Mutating a minibinder against prefoldin subunit 5

The target was prefoldin subunit 5 from Porphyridiaceae, possibly just one domain of it: MASPDPGSISLGSLSIEQLQQLRQAGQQELEFLNQSVAQLQNAVDRLQSSRSCAMEYSNLQQDNPLMVPLTSSIYVEGVVKNDQILLVDLGTGYFAERTPEQAAEYFKRRVVTVKEQIEKASSALSQKRQHVEAVTIVLQRKVALSAQQS

The starting design was a 92-residue minibinder: MLVEVEVKSRRSARRLLRELKAAVEEYRREGLPVFARKGRDVLTLYLSDGGLFPLAIEFRFPDPADVDEVFGELEPDVVERDSGVVKAVRAR

The two are predicted to dock like this:
Amino acid sequence: MASPDPGSISLGSLSIEQLQQLRQAGQQELEFLNQSVAQLQNAVDRLQSSRSCAMEYSNLQQDNPLMVPLTSSIYVEGVVKNDQILLVDLGTGYFAERTPEQAAEYFKRRVVTVKEQIEKASSALSQKRQHVEAVTIVLQRKVALSAQQS
Amino acid sequence: MLVEVEVKSRRSARRLLRELKAAVEEYRREGLPVFARKGRDVLTLYLSDGGLFPLAIEFRFPDPADVDEVFGELEPDVVERDSGVVKAVRAR
């Protein structure tokens, strides 16, 4: 006989093993969503740092010496130049040449877009947390009842 | 940010080439592109900072032939200009 609940089965009707599997799957999804939000927040931080760097680049004194890392272990000695063109990734393999001011404006707009994505991911994370909590509560009750009846 | 590195001699250019090859190998091992643009006496590298290229390093050589040699041996991903939009072109 089909369940009366639209699109779901009552948690109370599931076995302890089924509830454990559901909790484990939910916890894995929570970890994925947490990692996704963290990655998006890191992207916002990088975009804001890049915006700040672009805005301050024209303020750097010419001929400032700098040790530039090519990698974590390889450095070259160079000097800062005032006449700068940045490459800004537009996606799909295309890059735009931008002045520092234009790049800062682009990064500003991208921060807005990524923050909207963070908001959506955070909402999904909150909903999944509530679901996993509900499963956990039902599982704990069922385990407790099973121990009393054995 | 744009940083200029002056390459003062052919010996310095050969040393730089070895260091750049090691850097490119490290980037490619991590799946990160290394983009470059070749000028007459200048080689410009664009290094990733998590998916953006806020740092460009301009290597100025006293001999344009050294630019051609370094660029050819690095085999970087190429940056080409097209009407104010630059297109990345994979070398391999």
């Amino acid at each position: 006989m089909a369940s009366p609940d639209p699109g779901s089965i009552s948690l109370g009707s599931l076995s302890i093993e089924q509830l454990q599997q559901l909790r484990q799957a939910g916890q894995q999804e929570l970890e994925f969503l947490n990692q996704s939000v963290a990655q998006l927040q890191n992207a916002v931080d990088r975009l804001q740092s890049s915006r700040s760097c672009a805005m301050e680049y024209s303020n750097l004194q010419q001929d400032n010496p700098l040790m530039v890392p090519l990698t974590s272990s390889i450095y070259v000695e160079g000097v800062v130049k005032n006449d700068q063109i940045l490459l800004v990734d537009l996606g799909t393999g295309y890059f735009a040449e931008r002045t520092p001011e234009q790049a800062a404006e682009y990064f500003k707009r991208r921060v807005v877009t990524v923050k909207e994505q963070i908001e959506k991911a955070s909402s999904a994370l909150s909903q999944k947390r509530q679901h996993v909590e509900a499963v956990t509560i039902v599982l704990q009750r069922k385990v407790a009842l099973s121990a009393q009846q054995s | 940010m744009l940083v200029e590195v002056e390459v003062k001699s052919r010996r310095s250019a050969r040393r730089l080439l070895r260091e750049l090859k090691a850097a490119v190998e490290e980037y490619r091992r991590e799946g990160l592109p290394v983009f470059a643009r070749k000028g007459r006496d200048v080689l410009t590298l664009y290094l990733s900072d998590g998916g953006l290229f806020p740092l460009a390093i301009e290597f100025r050589f006293p001999d344009p032939a050294d630019v051609d040699e370094v660029f050819g041996e690095l085999e970087p991903d190429v940056v080409e200009r097209d009407s104010g939009v630059v297109k990345a072109v994979r070398a391999r």

The site combined target strands bearing Val68, Lys81, Leu87, Phe95 and Glu97, a loop containing Leu70, Thr71 and Ile74, and helices presenting Tyr57 and Phe107. The binder began with its first and sixth strands hydrogen bonded to the target's backbone and its first helix against the loop. All structures and binding effects described here were computed, not measured in a laboratory. Each trial mutated the template, meaning the best design so far, and was compared with it.

The first trial, F53W in the binder's fourth strand, was predicted to be harmless but no help. Like phenylalanine, tryptophan packed on target Leu87 and Phe95, and it added a backbone hydrogen bond with Leu87. Elsewhere, binder Met1 reached target Leu60 while binder Val5 left target Val76. The larger ring brought no net advantage, and the template stood.

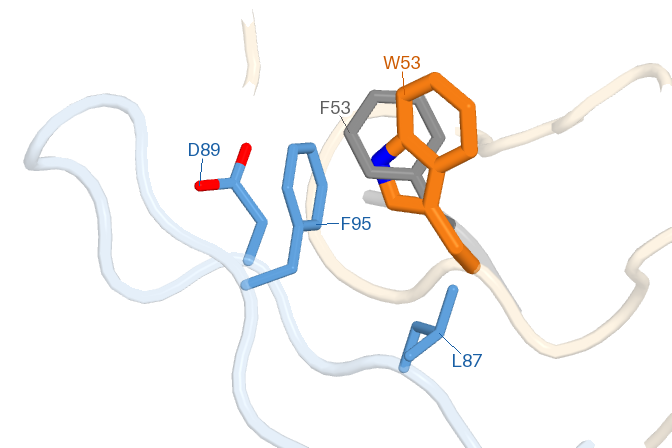
F53W beside target Leu87, Asp89 and Phe95, with the old side chain in gray, the new one in orange and target residues in blue. Here and below, any dashes link polar atoms that lie close in one sampled model; the text counts only contacts that most of the models share.

L2R, in the first strand, was predicted to improve binding. Arginine kept leucine's packing and backbone hydrogen bond with target Lys81 and added a salt bridge to target Asp83. Met1 and Val5 shifted as they had in the first trial, so the new charge pair was the likelier source of the gain. This design became the template.

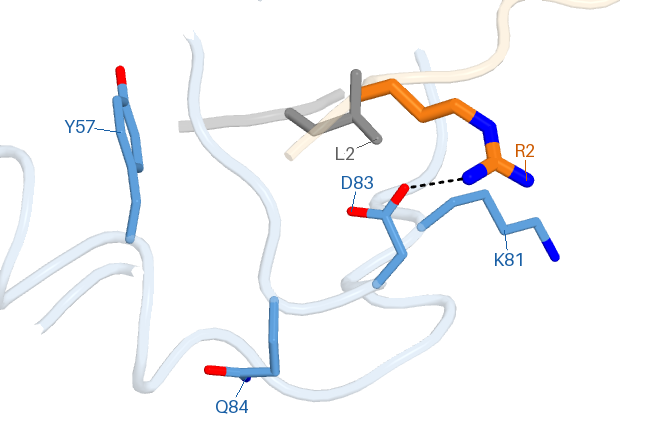
L2R with target Tyr57, Lys81, Asp83 and Gln84.

The calculation disfavored Y46E with S48T, both in the third strand. Tyrosine had packed on target Leu87, which glutamate only grazed. Ser48 had lacked a steady contact, and threonine merely brushed target Phe95. Replacing an aromatic ring with a charge beside a hydrophobic residue may have been the cost, though neither mutation was tested alone.

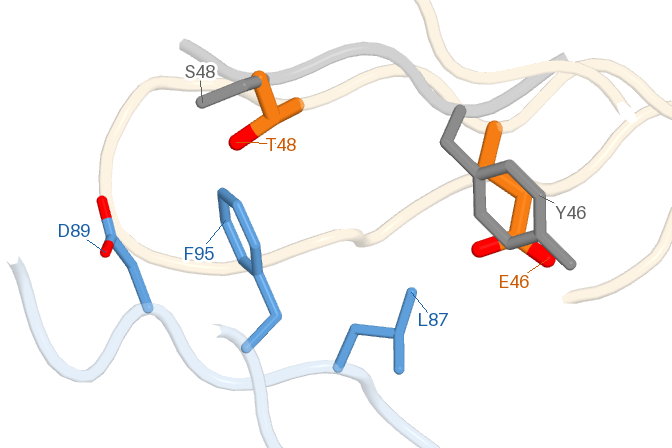
Y46E and S48T near target Leu87, Asp89 and Phe95.

For A88S, in the sixth strand, the predicted effect was negative. Serine kept the backbone pairing with target Gly93 but exchanged alanine's packing on that residue for another hydrogen bond to its backbone. Binder Val86 also lost touch with target Leu87. The added polar bond apparently did not make up for the lost packing.

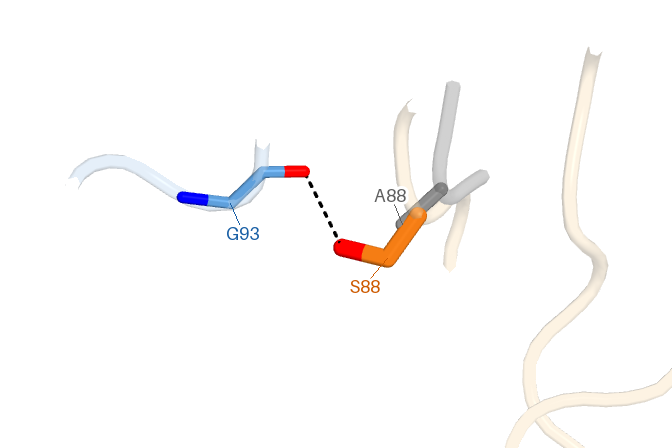
A88S beside target Gly93.

M1Y and E4S together, at the binder's N-terminal end, were predicted to impair binding severely. Met1 had packed among target Tyr57, Leu60, Val80 and Asn82, with backbone hydrogen bonds to Asp83 and Ile85. Glu4 had paired with the backbone of target Val79 and packed on Lys81. The mutant could not be placed reliably on the target, so its contacts offered no explanation, and the blame could not be divided.

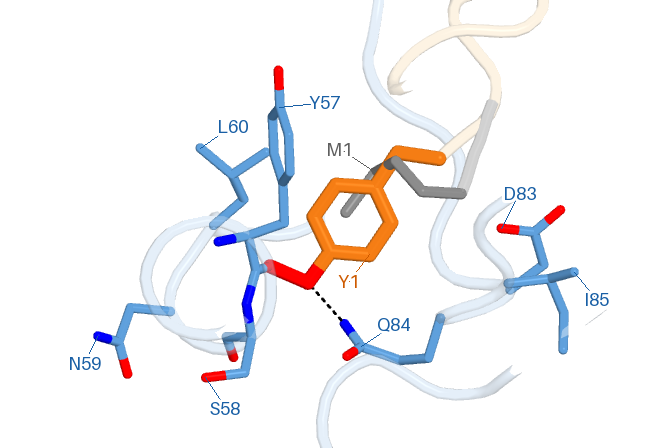
M1Y with target Tyr57, Leu60, Asp83, Ile85 and their neighbors.

L52G, in the loop before the fourth strand, left predicted binding about the same. Leucine's packing on target Leu47 gave way to a backbone hydrogen bond with target Asp89, and binder Val86 lost its contact with target Leu87. These gains and losses may have canceled.

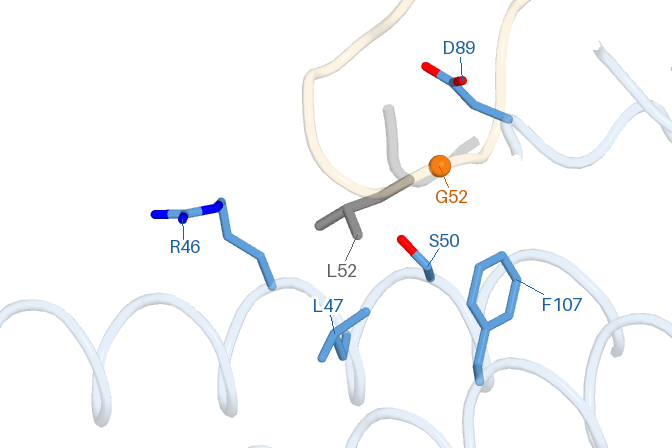
L52G near target Arg46, Leu47, Ser50, Asp89 and Phe107.

L52M was also neutral in the calculation. Methionine packed on target Phe107 instead of Leu47, trading one hydrophobic partner for another. The position seemed undemanding, and the template kept its leucine.

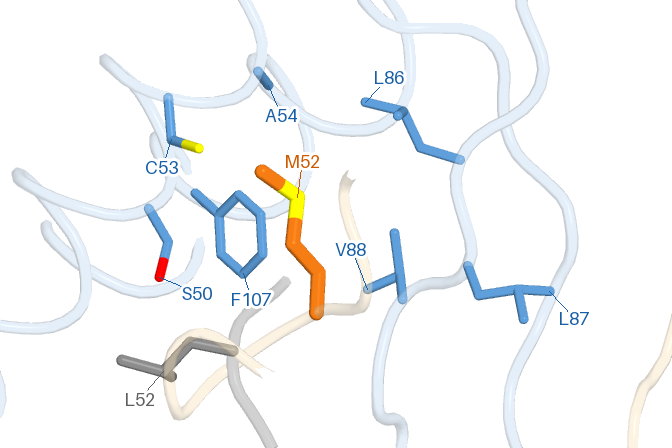
L52M with target Ser50, Cys53, Phe107 and nearby residues.

V85L, in the sixth strand, was predicted to make little difference. Valine had only skimmed target Tyr94 and Phe95, whereas the longer leucine packed on Ala96. Meanwhile binder Leu20 lost target Leu70, and the mutation was not kept.

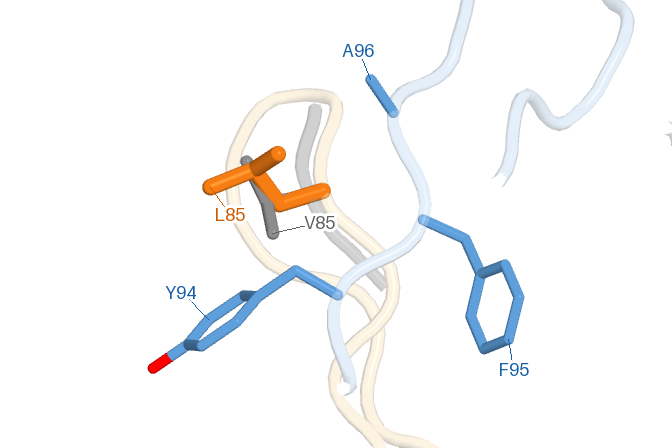
V85L near target Tyr94, Phe95 and Ala96.

The charge reversal E4K, in the first strand, was predicted to be harmful. Glutamate had lain against target Lys81 while pairing with the Val79 backbone, and with lysine the modeled placement became uncertain. Repulsion from Lys81 was plausible but could not be confirmed. Both designs that removed this acid fared worse, suggesting that negative charge suited the spot.

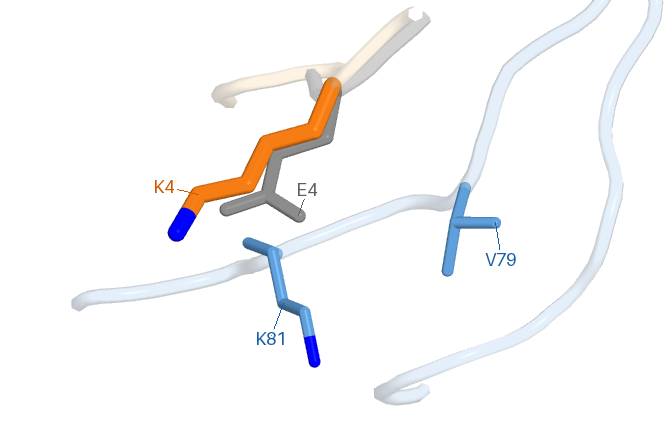
E4K beside target Val79 and Lys81.

A23S in the first helix, combined with L47F in the third strand, was disfavored by the calculation. Both original binder residues had packed on target Leu70. Serine hydrogen bonded to its backbone instead, phenylalanine found no stable partner, and binder Met1 lost its backbone bond with target Ile85. Reduced hydrophobic cover of Leu70 was a reasonable explanation for the pair's result.

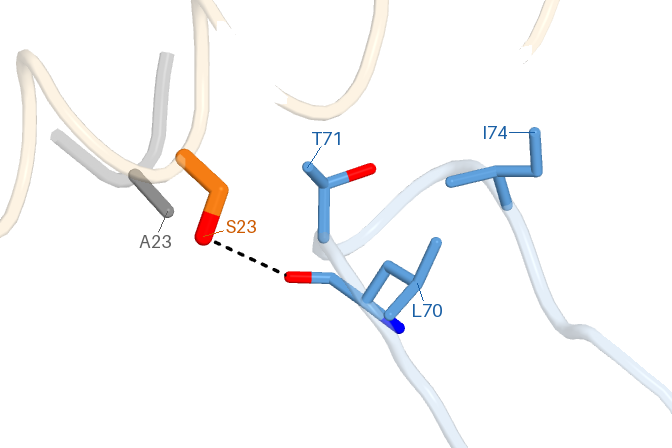
A23S near target Leu70, Thr71 and Ile74.

The predicted effect of E19L with L20F, both in the first helix, was negative. Position 19 still packed on target Ile74 and position 20 on Leu70. Binder Val3 gained target Leu66, while binder Leu55 lost target Val68. These similar contacts did not explain the decline.

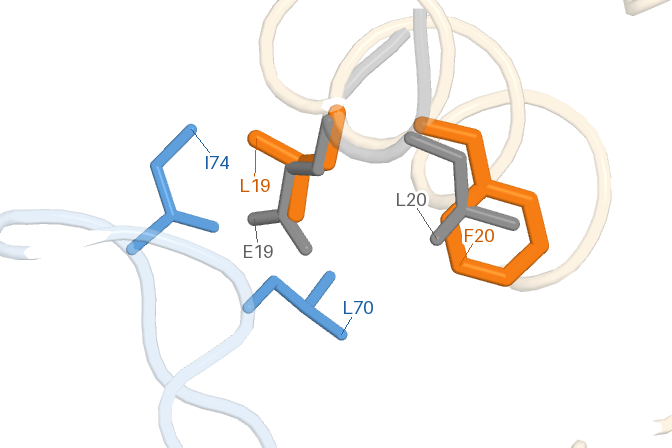
E19L and L20F with target Leu70 and Ile74, the old binder overlaid on the new pose.

P54L, in the fourth strand, was predicted to improve binding greatly. Leucine retained proline's packing on target Leu87 and Phe95 and added a backbone hydrogen bond with Leu87. Proline has no amide hydrogen to donate, so replacing it probably let the strand pair more fully with the target.

Nearby, binder Asp49 gained a hydrogen bond to target Tyr57, and binder Leu52 and Phe53 packed on target Asp89 and Val88, respectively. The gain came despite losing Arg2's salt bridge and the packing of binder Leu55 and Val86 on target Val68 and Phe95, respectively. This became the template, carrying L2R and P54L.

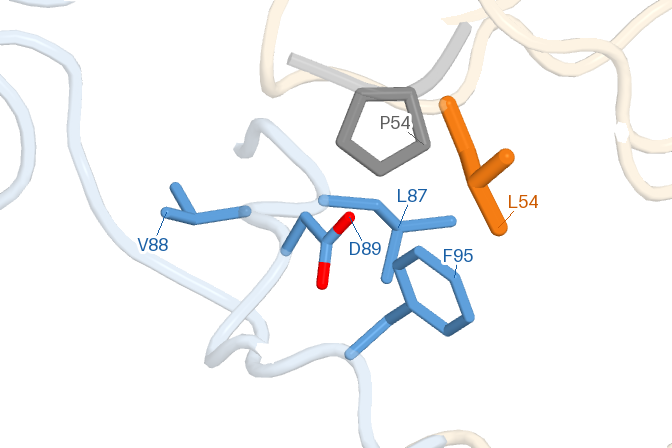
P54L with target Leu87, Val88, Asp89 and Phe95.

The calculation favored F53L in the fourth strand together with V86Y in the sixth. Phe53 had by now settled between the target's helices and strands. The smaller leucine kept target Cys53, Ala54, Tyr57, Val88 and Phe107 but gave up Ser50, Leu86 and Ala103. Tyr86 preserved valine's packing on target Leu87 and backbone bond with Phe95, while adding packing on Phe95 and Glu97 and a hydrogen bond to Glu97.

Binder Ala88 also regained its backbone bond with target Gly93. Tyrosine's ring and hydroxyl seemed well matched to this partly hydrophobic, partly acidic surface, but the credit belonged to the pair. Both mutations entered the template.

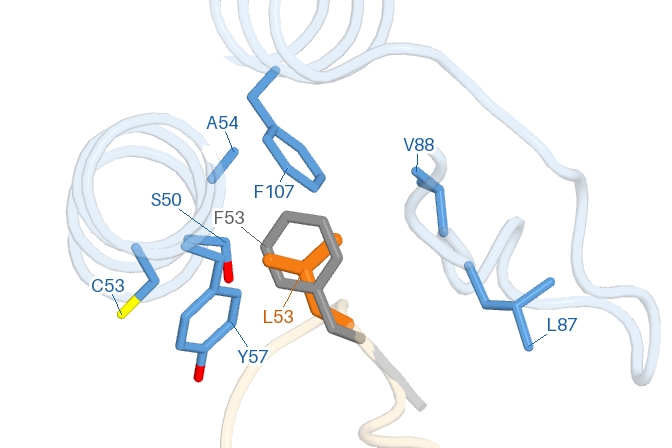
F53L among target Cys53, Ala54, Tyr57, Val88, Phe107 and their neighbors.

A22M, in the first helix, had no appreciable predicted effect. Alanine had scarcely reached target Thr71 and Ile74, and methionine packed on Ile74. That extra contact was not enough to change the template.

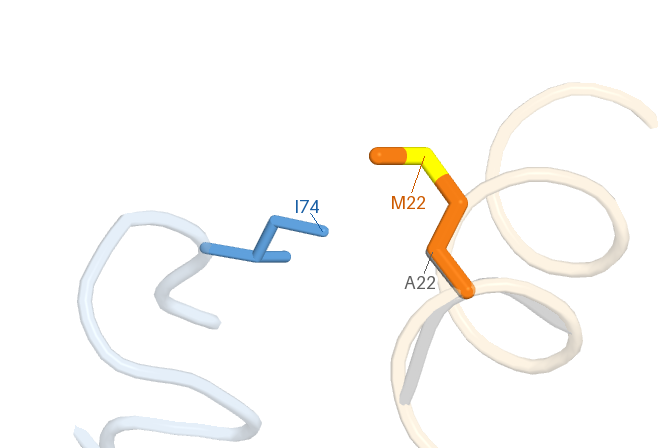
A22M beside target Ile74.

E26R in the first helix, with Y86E in the sixth strand, was predicted to impair binding. Glu26 had packed on target Thr71, but arginine only brushed that loop. Glu86 held none of tyrosine's contacts, and binder Gly84 and Ala88 lost their backbone bonds with target Glu97 and Gly93, respectively. An acid facing Glu97 may have pushed the strand away, although E26R could also have contributed.

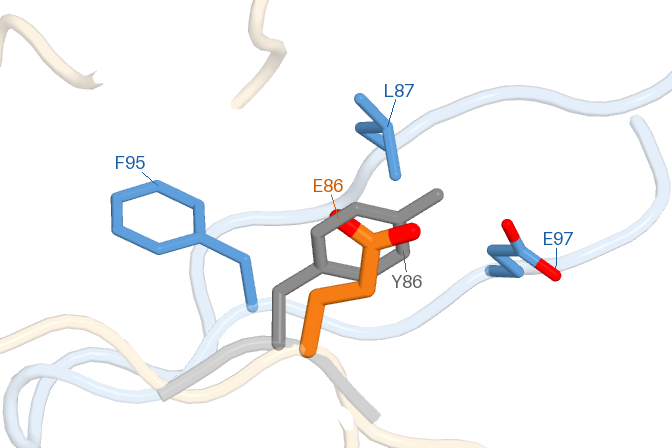
Y86E near target Leu87, Phe95 and Glu97.

A22L with E26T, both in the first helix, was predicted to be harmless, without being helpful. Leucine packed on target Ile74, as methionine had, and threonine maintained glutamate's packing on target Thr71. Position 26 therefore did not seem to need a negative charge. Neither mutation was kept.

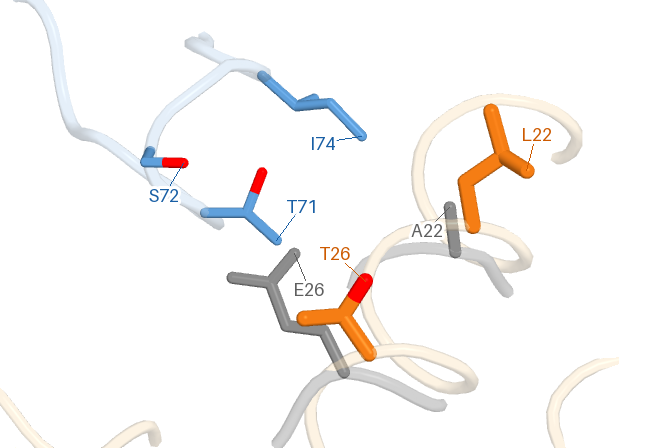
E26T and A22L with target Thr71, Ser72 and Ile74.

The best design overall carried L2R, F53L, P54L and V86Y. It had a confidently modeled interface and was predicted to bind far better than the start. Its sequence was: MRVEVEVKSRRSARRLLRELKAAVEEYRREGLPVFARKGRDVLTLYLSDGGLLLLAIEFRFPDPADVDEVFGELEPDVVERDSGVYKAVRAR

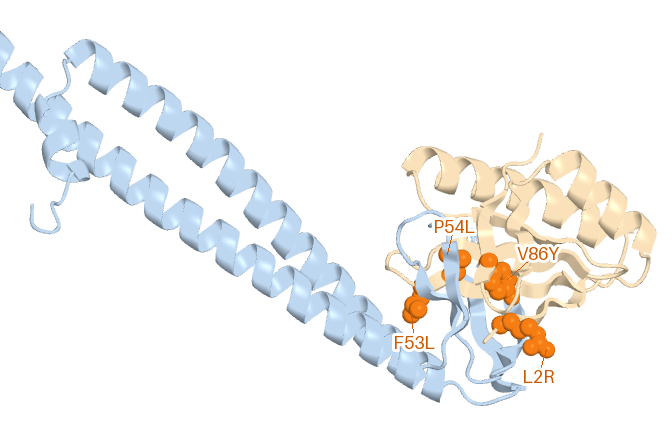
The final complex, with the target in pale blue, the binder in pale orange and the side chains that differ from the start as orange spheres.

The predictions favored a binder that paired its backbone with the target's strands through positions 1, 2, 4, 54, 84, 86 and 88 and covered the adjacent hydrophobic surface. The clearest preference was for leucine over proline at 54, against target Leu87 and Phe95. Leucine at 53, between the target's helices and strands, was favored jointly with tyrosine at 86, which reached target Glu97. Near target Lys81, arginine was preferred at 2 and glutamate was best left at 4, with methionine retained at 1.

The calculations argued against lysine at 4 and serine at 88. Less certainly, since these came in pairs, they argued against acids at 46 or 86 and against disturbing binder Ala23 and Leu47 over target Leu70. Positions 22, 52 and 85 tolerated the substitutions tried but offered no predicted gain.